# Nanobody mutations against a Bacteroidota abasic site processing protein

The target is an abasic site processing protein from Bacteroidota.

Target sequence: MCGRYSFAPKPKQLDAQMRDVQRPLELKISFNIAPTHTAYVIANNLPGQLQTMEWGLVPHWSTDGKNSGKLINARAEGIEEKPSFREAIHSKRCLVLADSFYEWRTEPGGRKIPYRIFPKNGDLLFMAGVWDEWKKGGEIKRTFSIITTTPNQEMSALHNRMPVILPDEKAQQLWLSSSFEEALALLHPVPDDSLSMYRVSEKLNKPGYDESDLHAALPEQPTLF

Starting nanobody, numbered sequentially: QVQLQESGGGLVQAGESLRLSCAASGGDFKLIAMGWFRQAPGKEREFVASINYIDDSEYAMDFVKGRFTISRDNSKNTLYLQMNSLKPEDTAVYYCAAIARLSPNSPRPNRSYWGQGTQVTVSS

Modelled complex:
């Protein structure tokens, strides 16, 4: 389950990968984006600009419009059949922007060790997502889910799922604009050896903690075992 | 196999400066991150500062911000820690650490490496 990520881009990444995207003068940075948080996406309704949406999809047919944080992920397998996602996968696709995401490795005894995962080449992450728009009484709520798939080789050591990552501009544009069948063909893991990772502080486990030290690498200590 | 060699520790008076160095050497490897940790007597080893070699980001703990500066010289595979305005509370063994991939095009996991440590003692 992909339940935590960060958006702290460097100017060089913005210049290389978001040159043609309309965006605020000052981007809001977070090292610890959690379920129900507001985050940046590029959505197919306005593909040339950054938007903010709430993480945790609220289907347009929801009676109360509450975001429980339970629909933060959509499994690529069978996504076209799931009531919460089947309409969105056809007509409401987005790119979820990150510089890294986090996953926990479960150790014997149940302790969970957090890792920061990011592209080996230093690029920003564009994760495939679906979004929806809930309306009631003039209120509009836009929300999204991150699509997940089976892990590639390096991710399989950590977890049995990974986000669908769209690694280049061609894949990103196809995701936003192509037919349903072409979009589904993109829903697979990135190739082996696409990602780097390292252990990070367990302060990540506190959803309200949002400091840059969450990106600091914590090497394994050989003298502690 | 990556080997880390620290140098630059010593005894100084409060308010003085030291510069720590850590040279990384060994076979064919790619650095993912390097950093400094410290361990005072009777305490757990704690993070001080690091550099991510993929995106050049620098990270430091609040207790050293404004006093310590991390930097690197890629031509020498060397990491530095410039330690200014030293306090007795900074007294510790300072360890260099690295995360590296031994086969840059292989899906093998990153490995962690530690130096032997260098003593920094700050007297009042």
């Amino acid at each position: 389950m992909c339940g935590r990520y960060s958006f702290a881009p460097k100017p060089k990444q913005l210049d290389a990968q978001m040159r043609d995207v309309q965006r605020p003068l000052e981007l809001k940075i977070s090292f610890n984006i959690a379920p129900t948080h507001t985050a940046y996406v590029i959505a197919n309704n306005l593909p040339g600009q950054l938007q903010t949406m709430e993480w945790g999809l609220v289907p347009h047919w929801s009676t109360d419009g509450k975001n429980s944080g339970k629909l933060i992920n959509a499994r690529a397998e069978g996504i076209e059949e799931k009531p919460s996602f089947r309409e969105a996968i056809h007509s409401k696709r987005c790119l979820v922007l990150a510089d890294s995401f986090y996953e926990w490795r479960t150790e014997p005894g149940g302790r969970k060790i957090p890792y920061r995962i990011f592209p080996k080449n230093g690029d920003l992450l564009f994760m495939a997502g679906v979004w929806d728009e809930w309306k009631k009484g003039g209120e509009i709520k836009r929300t999204f889910s991150i699509i997940t798939t089976t892990p590639n080789q390096e991710m399989s050591a950590l977890h049995n799922r990974m986000p669908v990552i769209l690694p280049d501009e061609k894949a990103q544009q196809l995701w936003l604009s192509s037919s349903f069948e072409e979009a589904l063909a993109l829903l697979h893991p990135v190739p082996d050896d696409s990602l780097s990772m390292y252990r990070v502080s367990e302060k990540l486990n506190k959803p309200g903690y949002d400091e840059s030290d969450l990106h600091a690498a914590l090497p394994e200590q050989p003298t502690l075992f | 196999q990556v080997q880390l060699q620290e140098s630059g520790g010593g005894l100084v008076q409060a308010g003085e400066s030291l510069r720590l160095s850590c040279a990384a050497s060994g076979g064919d490897f790619k650095l993912i991150a390097m950093g400094w940790f410290r361990q005072a007597p009777g305490k757990e080893r704690e993070f001080v500062a690091s550099i991510n070699y993929i995106d050049d980001s620098e990270y430091a703990m609040d207790f050293v911000k404004g006093r310590f500066t991390i930097s690197r010289d890629n031509s020498k595979n060397t990491l530095y820690l410039q330690m200014n305005s030293l306090k007795p509370e900074d007294t510790a063994v300072y360890y260099c650490a690295a995360i590296a991939r031994l086969s840059p095009n292989s899906p093998r996991p990153n490995r962690s490496y530690w130096g032997q440590g260098t003593q920094v003692t700050v007297s009042s």

All structures and binding outcomes here are computer predictions, not measurements.

## CDR2 and CDR3 along the target's strands and loops

The binder's Ile54, in CDR2, packs against target Phe118. Would the I54L mutant bind better or worse than its parent, the starting design?

Prediction: Neither; about the same, so Ile54 stays. Leucine also rests on Phe118, suggesting that either greasy shape suits the ring. The pose shifts, with binder Phe47 reaching target Asp213 and binder Arg101 losing its salt bridge to target Asp193.

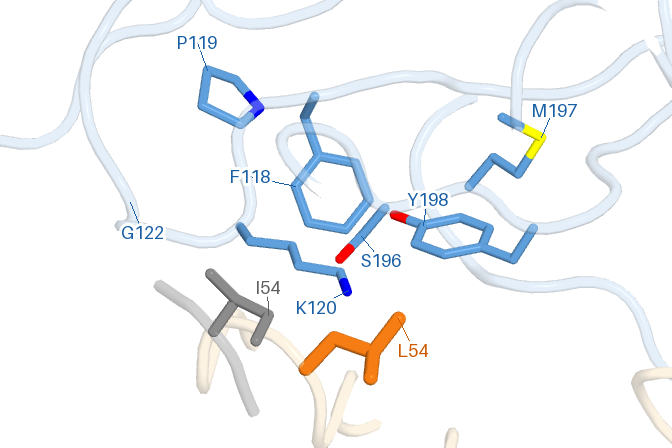
I54L near target Phe118, with the old side chain gray, the new one orange and target residues blue. Throughout, dashed lines are the polar contacts of just the one model drawn; the discussion ignores those that don't recur across predictions.

Binder Pro107, in CDR3, only grazes target Gln153. What is the expected outcome of P107G?

Prediction: Probably unchanged binding, and proline is kept. Glycine brushes Gln153 just as lightly, so the proline ring seems to contribute little.

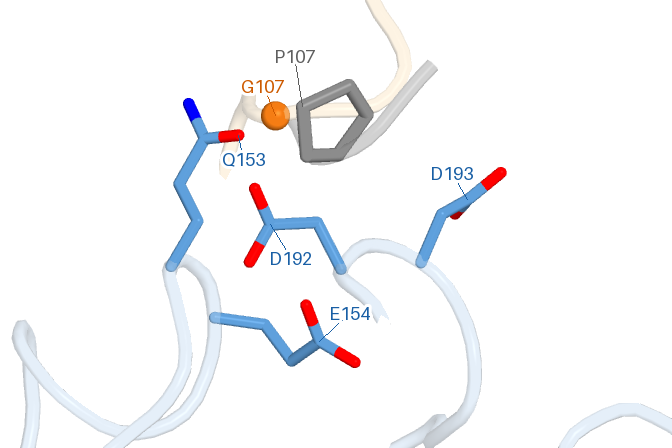
P107G near target Gln153 and Glu154.

Binder Ala98, at the start of CDR3, has no steady contact with the target. Does A98L weaken binding?

Prediction: Yes, greatly, and it is dropped. The mutant has no reliable docked position. Lost contacts cannot explain this, but the larger leucine may crowd the loop's base and displace its neighbors, Ala97 and Ile99, which both touch target Pro219.

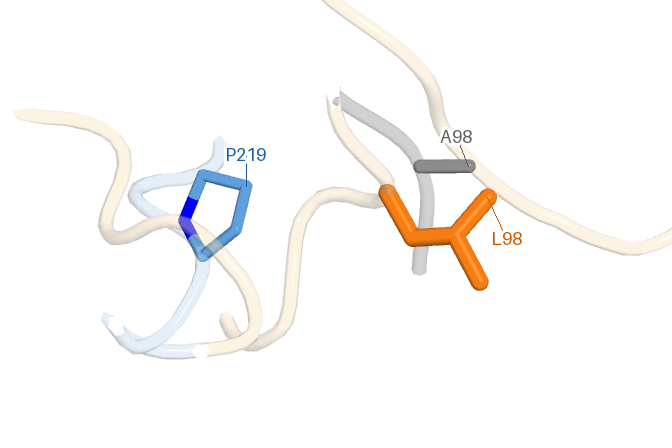
A98L overlaid on the parent's pose near target Pro219.

Binder Arg101, in CDR3, forms a salt bridge with target Asp193. Would ordering R101H give a better binder than the parent?

Prediction: Yes, a better binder, which becomes the new parent. Histidine gives up the salt bridge and only skims target Lys120, so the contacts offer no clear explanation. A shorter, mostly neutral side chain may be more comfortable beside that lysine.

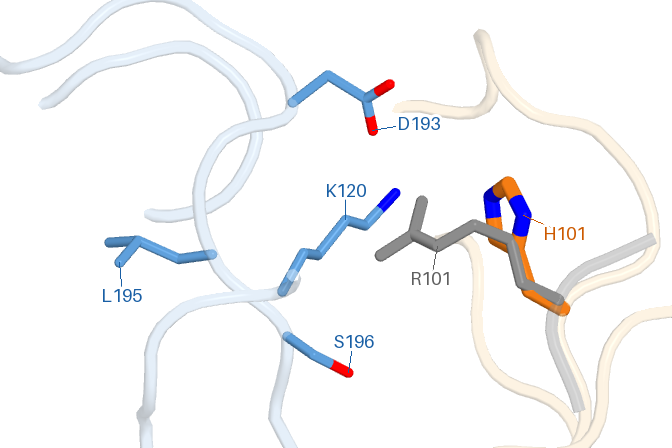
R101H among target Lys120, Asp193 and Ser196.

## CDR3 at the target's Pro219 loop

Binder Ser112 lies against target Pro219 and Glu220 and hydrogen-bonds to the Glu220 backbone. Would S112I bind better or worse than the parent?

Prediction: Far worse, so serine remains. No convincing complex emerges. Isoleucine is bulkier and lacks a hydroxyl, which probably suits it poorly to such a close approach to polar backbone.

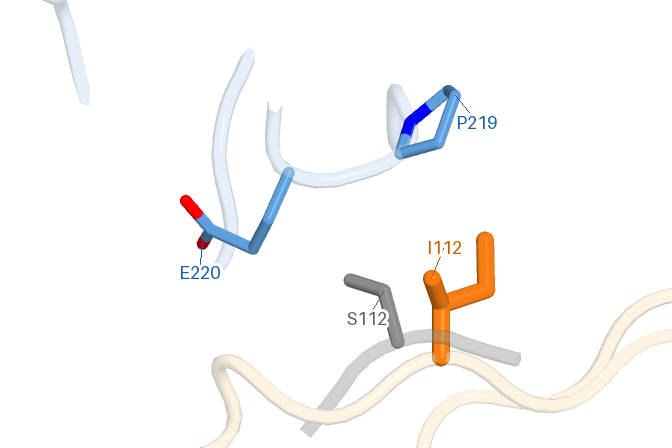
S112I beside target Pro219 and Glu220.

Binder Ile99, in CDR3, packs against target Tyr198 and Pro219. What is the expected outcome of M99 replacing it, the mutation I99M?

Prediction: Probably much diminished binding, and the mutation is discarded. The binder's placement becomes uncertain. Methionine is also hydrophobic, but its long, flexible chain may not reproduce the compact shape of isoleucine.

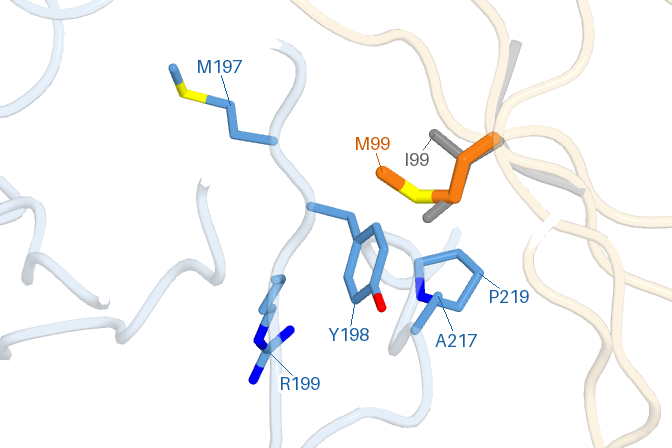
I99M near target Tyr198, Ala217 and Pro219.

## CDR2 around the target's Phe118 strand and nearby helices

Binder Asp55 makes only glancing contact with target Gln13, Arg116 and Gly122. Does D55E weaken binding?

Prediction: No, it strengthens it greatly, and the mutant becomes the parent, carrying both His101 and Glu55. Glutamate forms a salt bridge with target Arg116 and packs on Phe118. Its extra methylene probably supplies the reach for both, outweighing the like charge of nearby target Asp99. Elsewhere, binder Ser57 now packs against target Lys10, and binder Ile99 leaves target Tyr198.

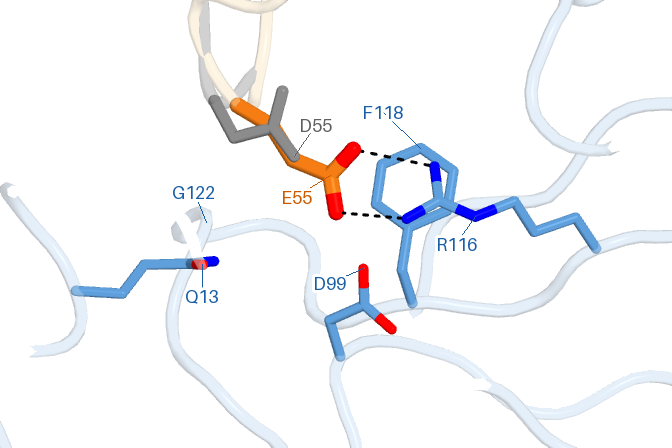
D55E among target Asp99, Arg116 and Phe118.

Binder Ile54 still rests on target Phe118. Would ordering I54V give a better binder than the parent?

Prediction: No, an equivalent one, so isoleucine stays. Valine touches target Phe118 and Lys120, while binder Pro109 picks up target Met197. Together with the leucine result, this suggests that position 54 tolerates several branched hydrophobic side chains.

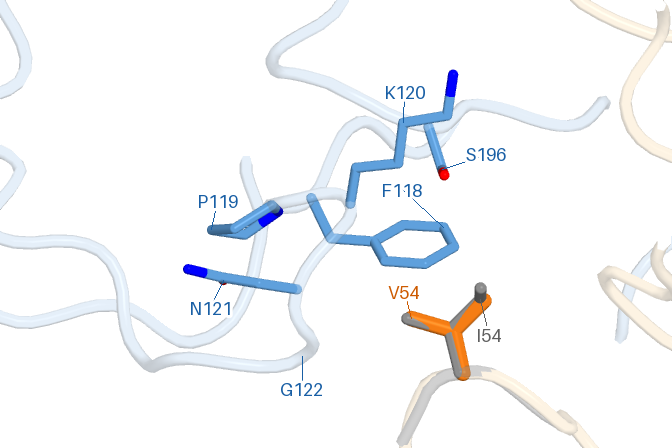
I54V near target Phe118 and Lys120.

Binder Asp56 forms a salt bridge with Lys12, in a target helix. Would D56S bind better or worse than the parent?

Prediction: Worse, and aspartate is retained. Serine makes no lasting target contact, and the missing charge pair is the likely cost. Binder Tyr59 also loses target Ser212, although binder Ile99 regains target Tyr198.

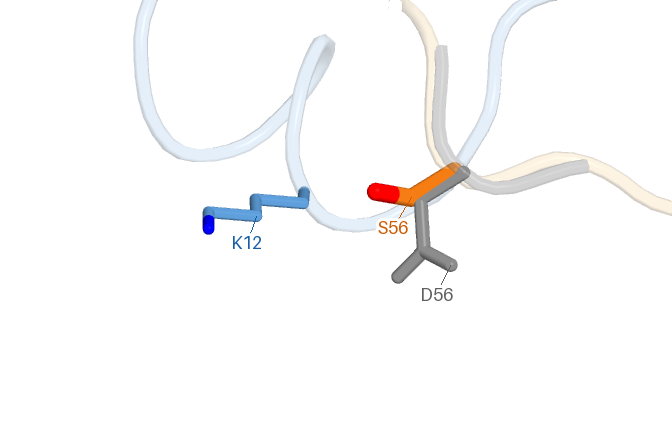
D56S beside target Lys12.

Binder Glu55 pairs with target Arg116, packs on Phe118 and sits close to Asp99. What is the expected outcome of E55K?

Prediction: Probably far weaker binding, so Glu55 stays. No dependable pose is found. Lysine might in principle pair with target Asp99, but it removes the salt bridge and would bring positive charge toward Arg116. The arginine appears to set this site's charge preference.

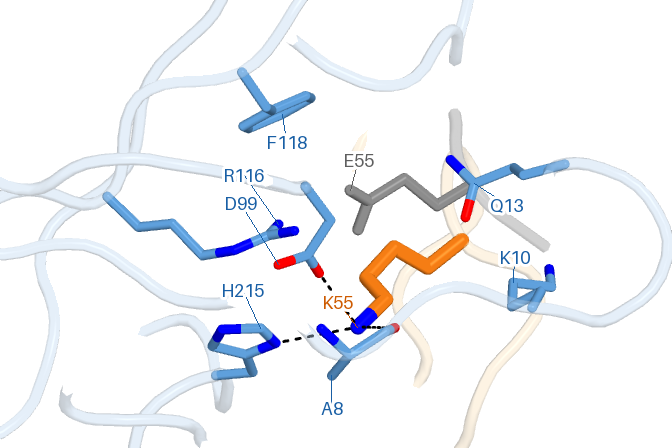
E55K among target Lys10, Asp99, Arg116 and Phe118.

Binder Tyr59, in CDR2, lies against target Ser212, His215 and Ala216, where a helix runs into a loop. Does Y59W weaken binding?

Prediction: Yes, it does, and the parent stands. Tryptophan packs on Ser212 and hydrogen-bonds to its backbone but loses His215 and Ala216, while binder Ile99 again reaches target Tyr198. The double ring may be too large to settle against this patch.

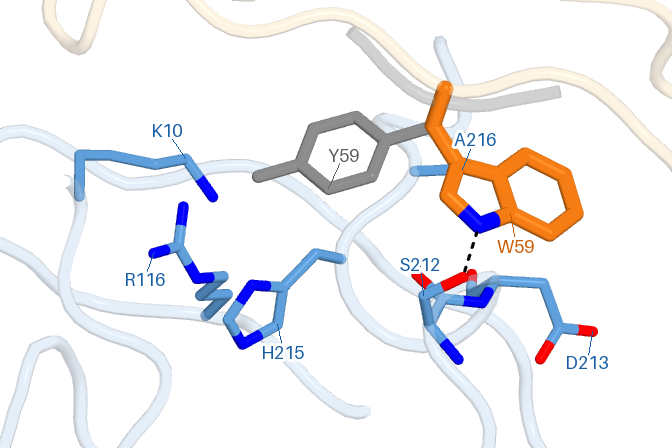
Y59W near target Ser212, His215 and Ala216.

## The CDR3 base and loop

In the current parent, binder Ile99 packs against target Ala217 and Pro219. Would ordering I99L give a better binder?

Prediction: No, a worse binder, so Ile99 is kept. Leucine trades both contacts for target Tyr198, and binder Trp114 gains target Gln221. Since methionine also fares badly, isoleucine's branch close to the backbone probably matters more than greasiness alone.

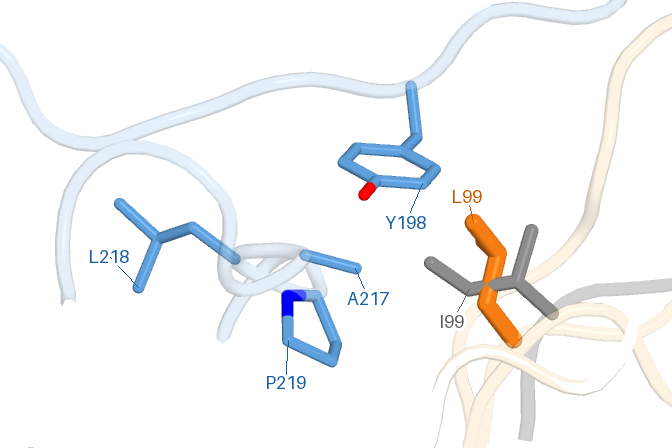
I99L among target Tyr198, Ala217 and Pro219.

Binder Arg108, in CDR3, makes no consistent target contact. Would R108Y bind better or worse than the parent?

Prediction: Neither; about the same, and it is not adopted. Tyrosine merely brushes target Arg105, apparently too lightly to matter.

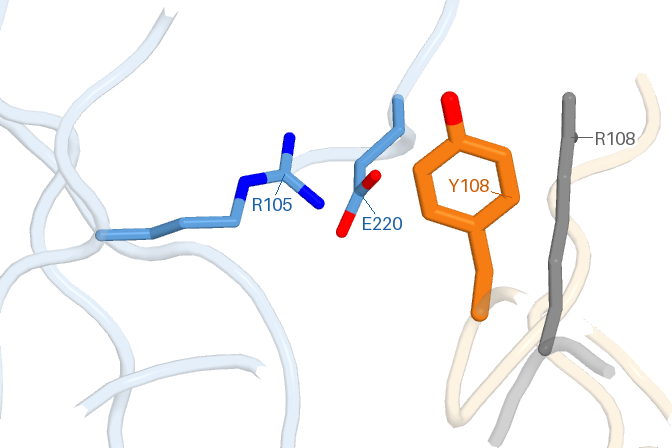
R108Y with target Arg105 and Glu220.

What is the expected outcome of R108S, which shortens that same unengaged binder arginine?

Prediction: Probably unchanged binding, and Arg108 stays. Serine finds no steady partner either. Charged, aromatic and small residues all perform alike, suggesting that this side chain lies outside the working interface.

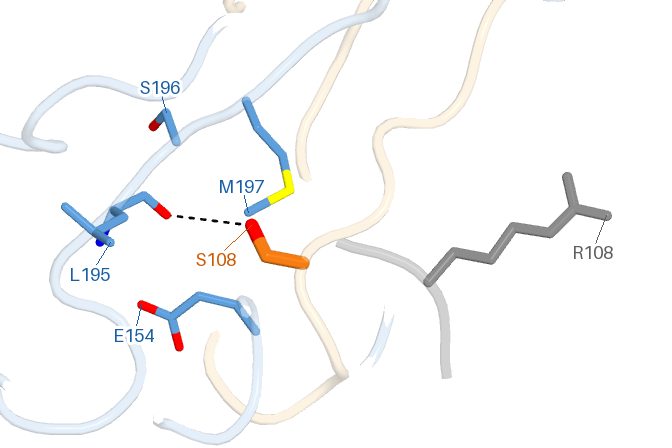
R108S near target Glu154 and Met197, with the parent overlaid on the mutant's pose.

## CDR2 at the target's Ser212 helix

Binder Tyr59 still covers target Ser212, His215 and Ala216. Does Y59L weaken binding?

Prediction: No, it strengthens it, and the mutation is kept. Leucine holds Ser212 and Ala216 while releasing His215. Binder Ile54 gains target Lys120, and binder Asn52 loses its hydrogen bond to target Tyr198. With leucine ahead of tyrosine and tryptophan behind it, a smaller hydrophobic side chain seems to let CDR2 seat better.

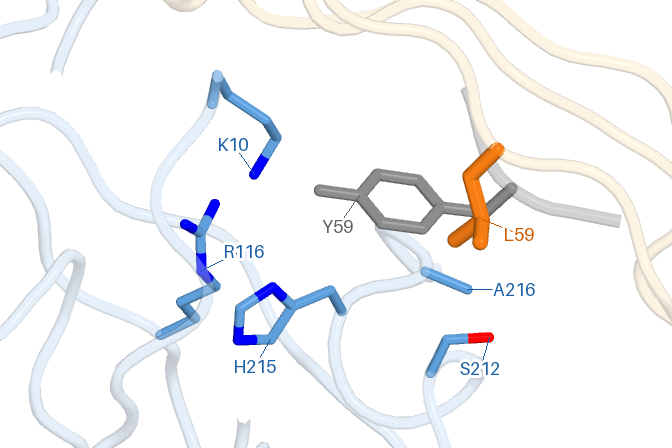
Y59L near target Ser212, His215 and Ala216.

## What this target wants from a binder

The best design overall carries R101H, D55E and Y59L. It has a confidently modelled interface and is predicted to bind far better than the starting nanobody.

Final sequence: QVQLQESGGGLVQAGESLRLSCAASGGDFKLIAMGWFRQAPGKEREFVASINYIEDSELAMDFVKGRFTISRDNSKNTLYLQMNSLKPEDTAVYYCAAIAHLSPNSPRPNRSYWGQGTQVTVSS

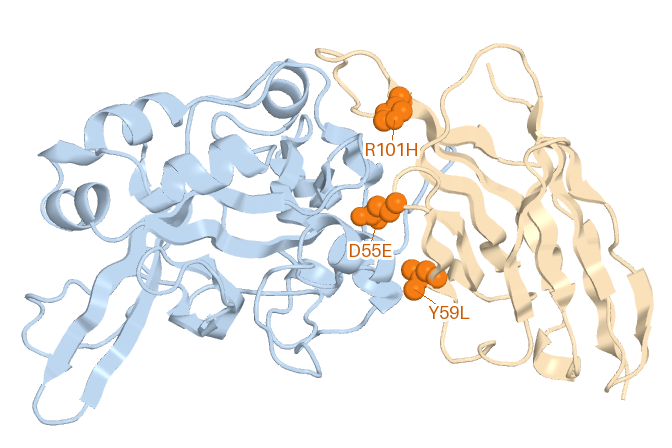
The final complex, with the target pale blue, the binder pale orange and the mutated side chains as orange spheres.

In CDR2, the predictions favor two acids: Glu55, long enough to reach target Arg116 and Phe118, and Asp56, paired with target Lys12. They favor leucine over the aromatic residues tried at binder position 59, while isoleucine, leucine and valine all serve at position 54 against target Phe118.

The target's Pro219 loop is the other center of the modelled interface, gripped by binder Phe37, Ala97, Ile99, Ser112 and Trp114. Here the predictions favor isoleucine at 99 and small residues at 98 and 112. Histidine is preferred to arginine at binder position 101, and in the final model it packs on target Lys120 and Ser196 and hydrogen-bonds to the serine. Binder positions 107 and 108 appear indifferent to the substitutions tried.

The predictions argue against a positive charge at binder position 55, removing the acid at 56, tryptophan at 59, added bulk at 98 or 112, and even conservative replacements of Ile99.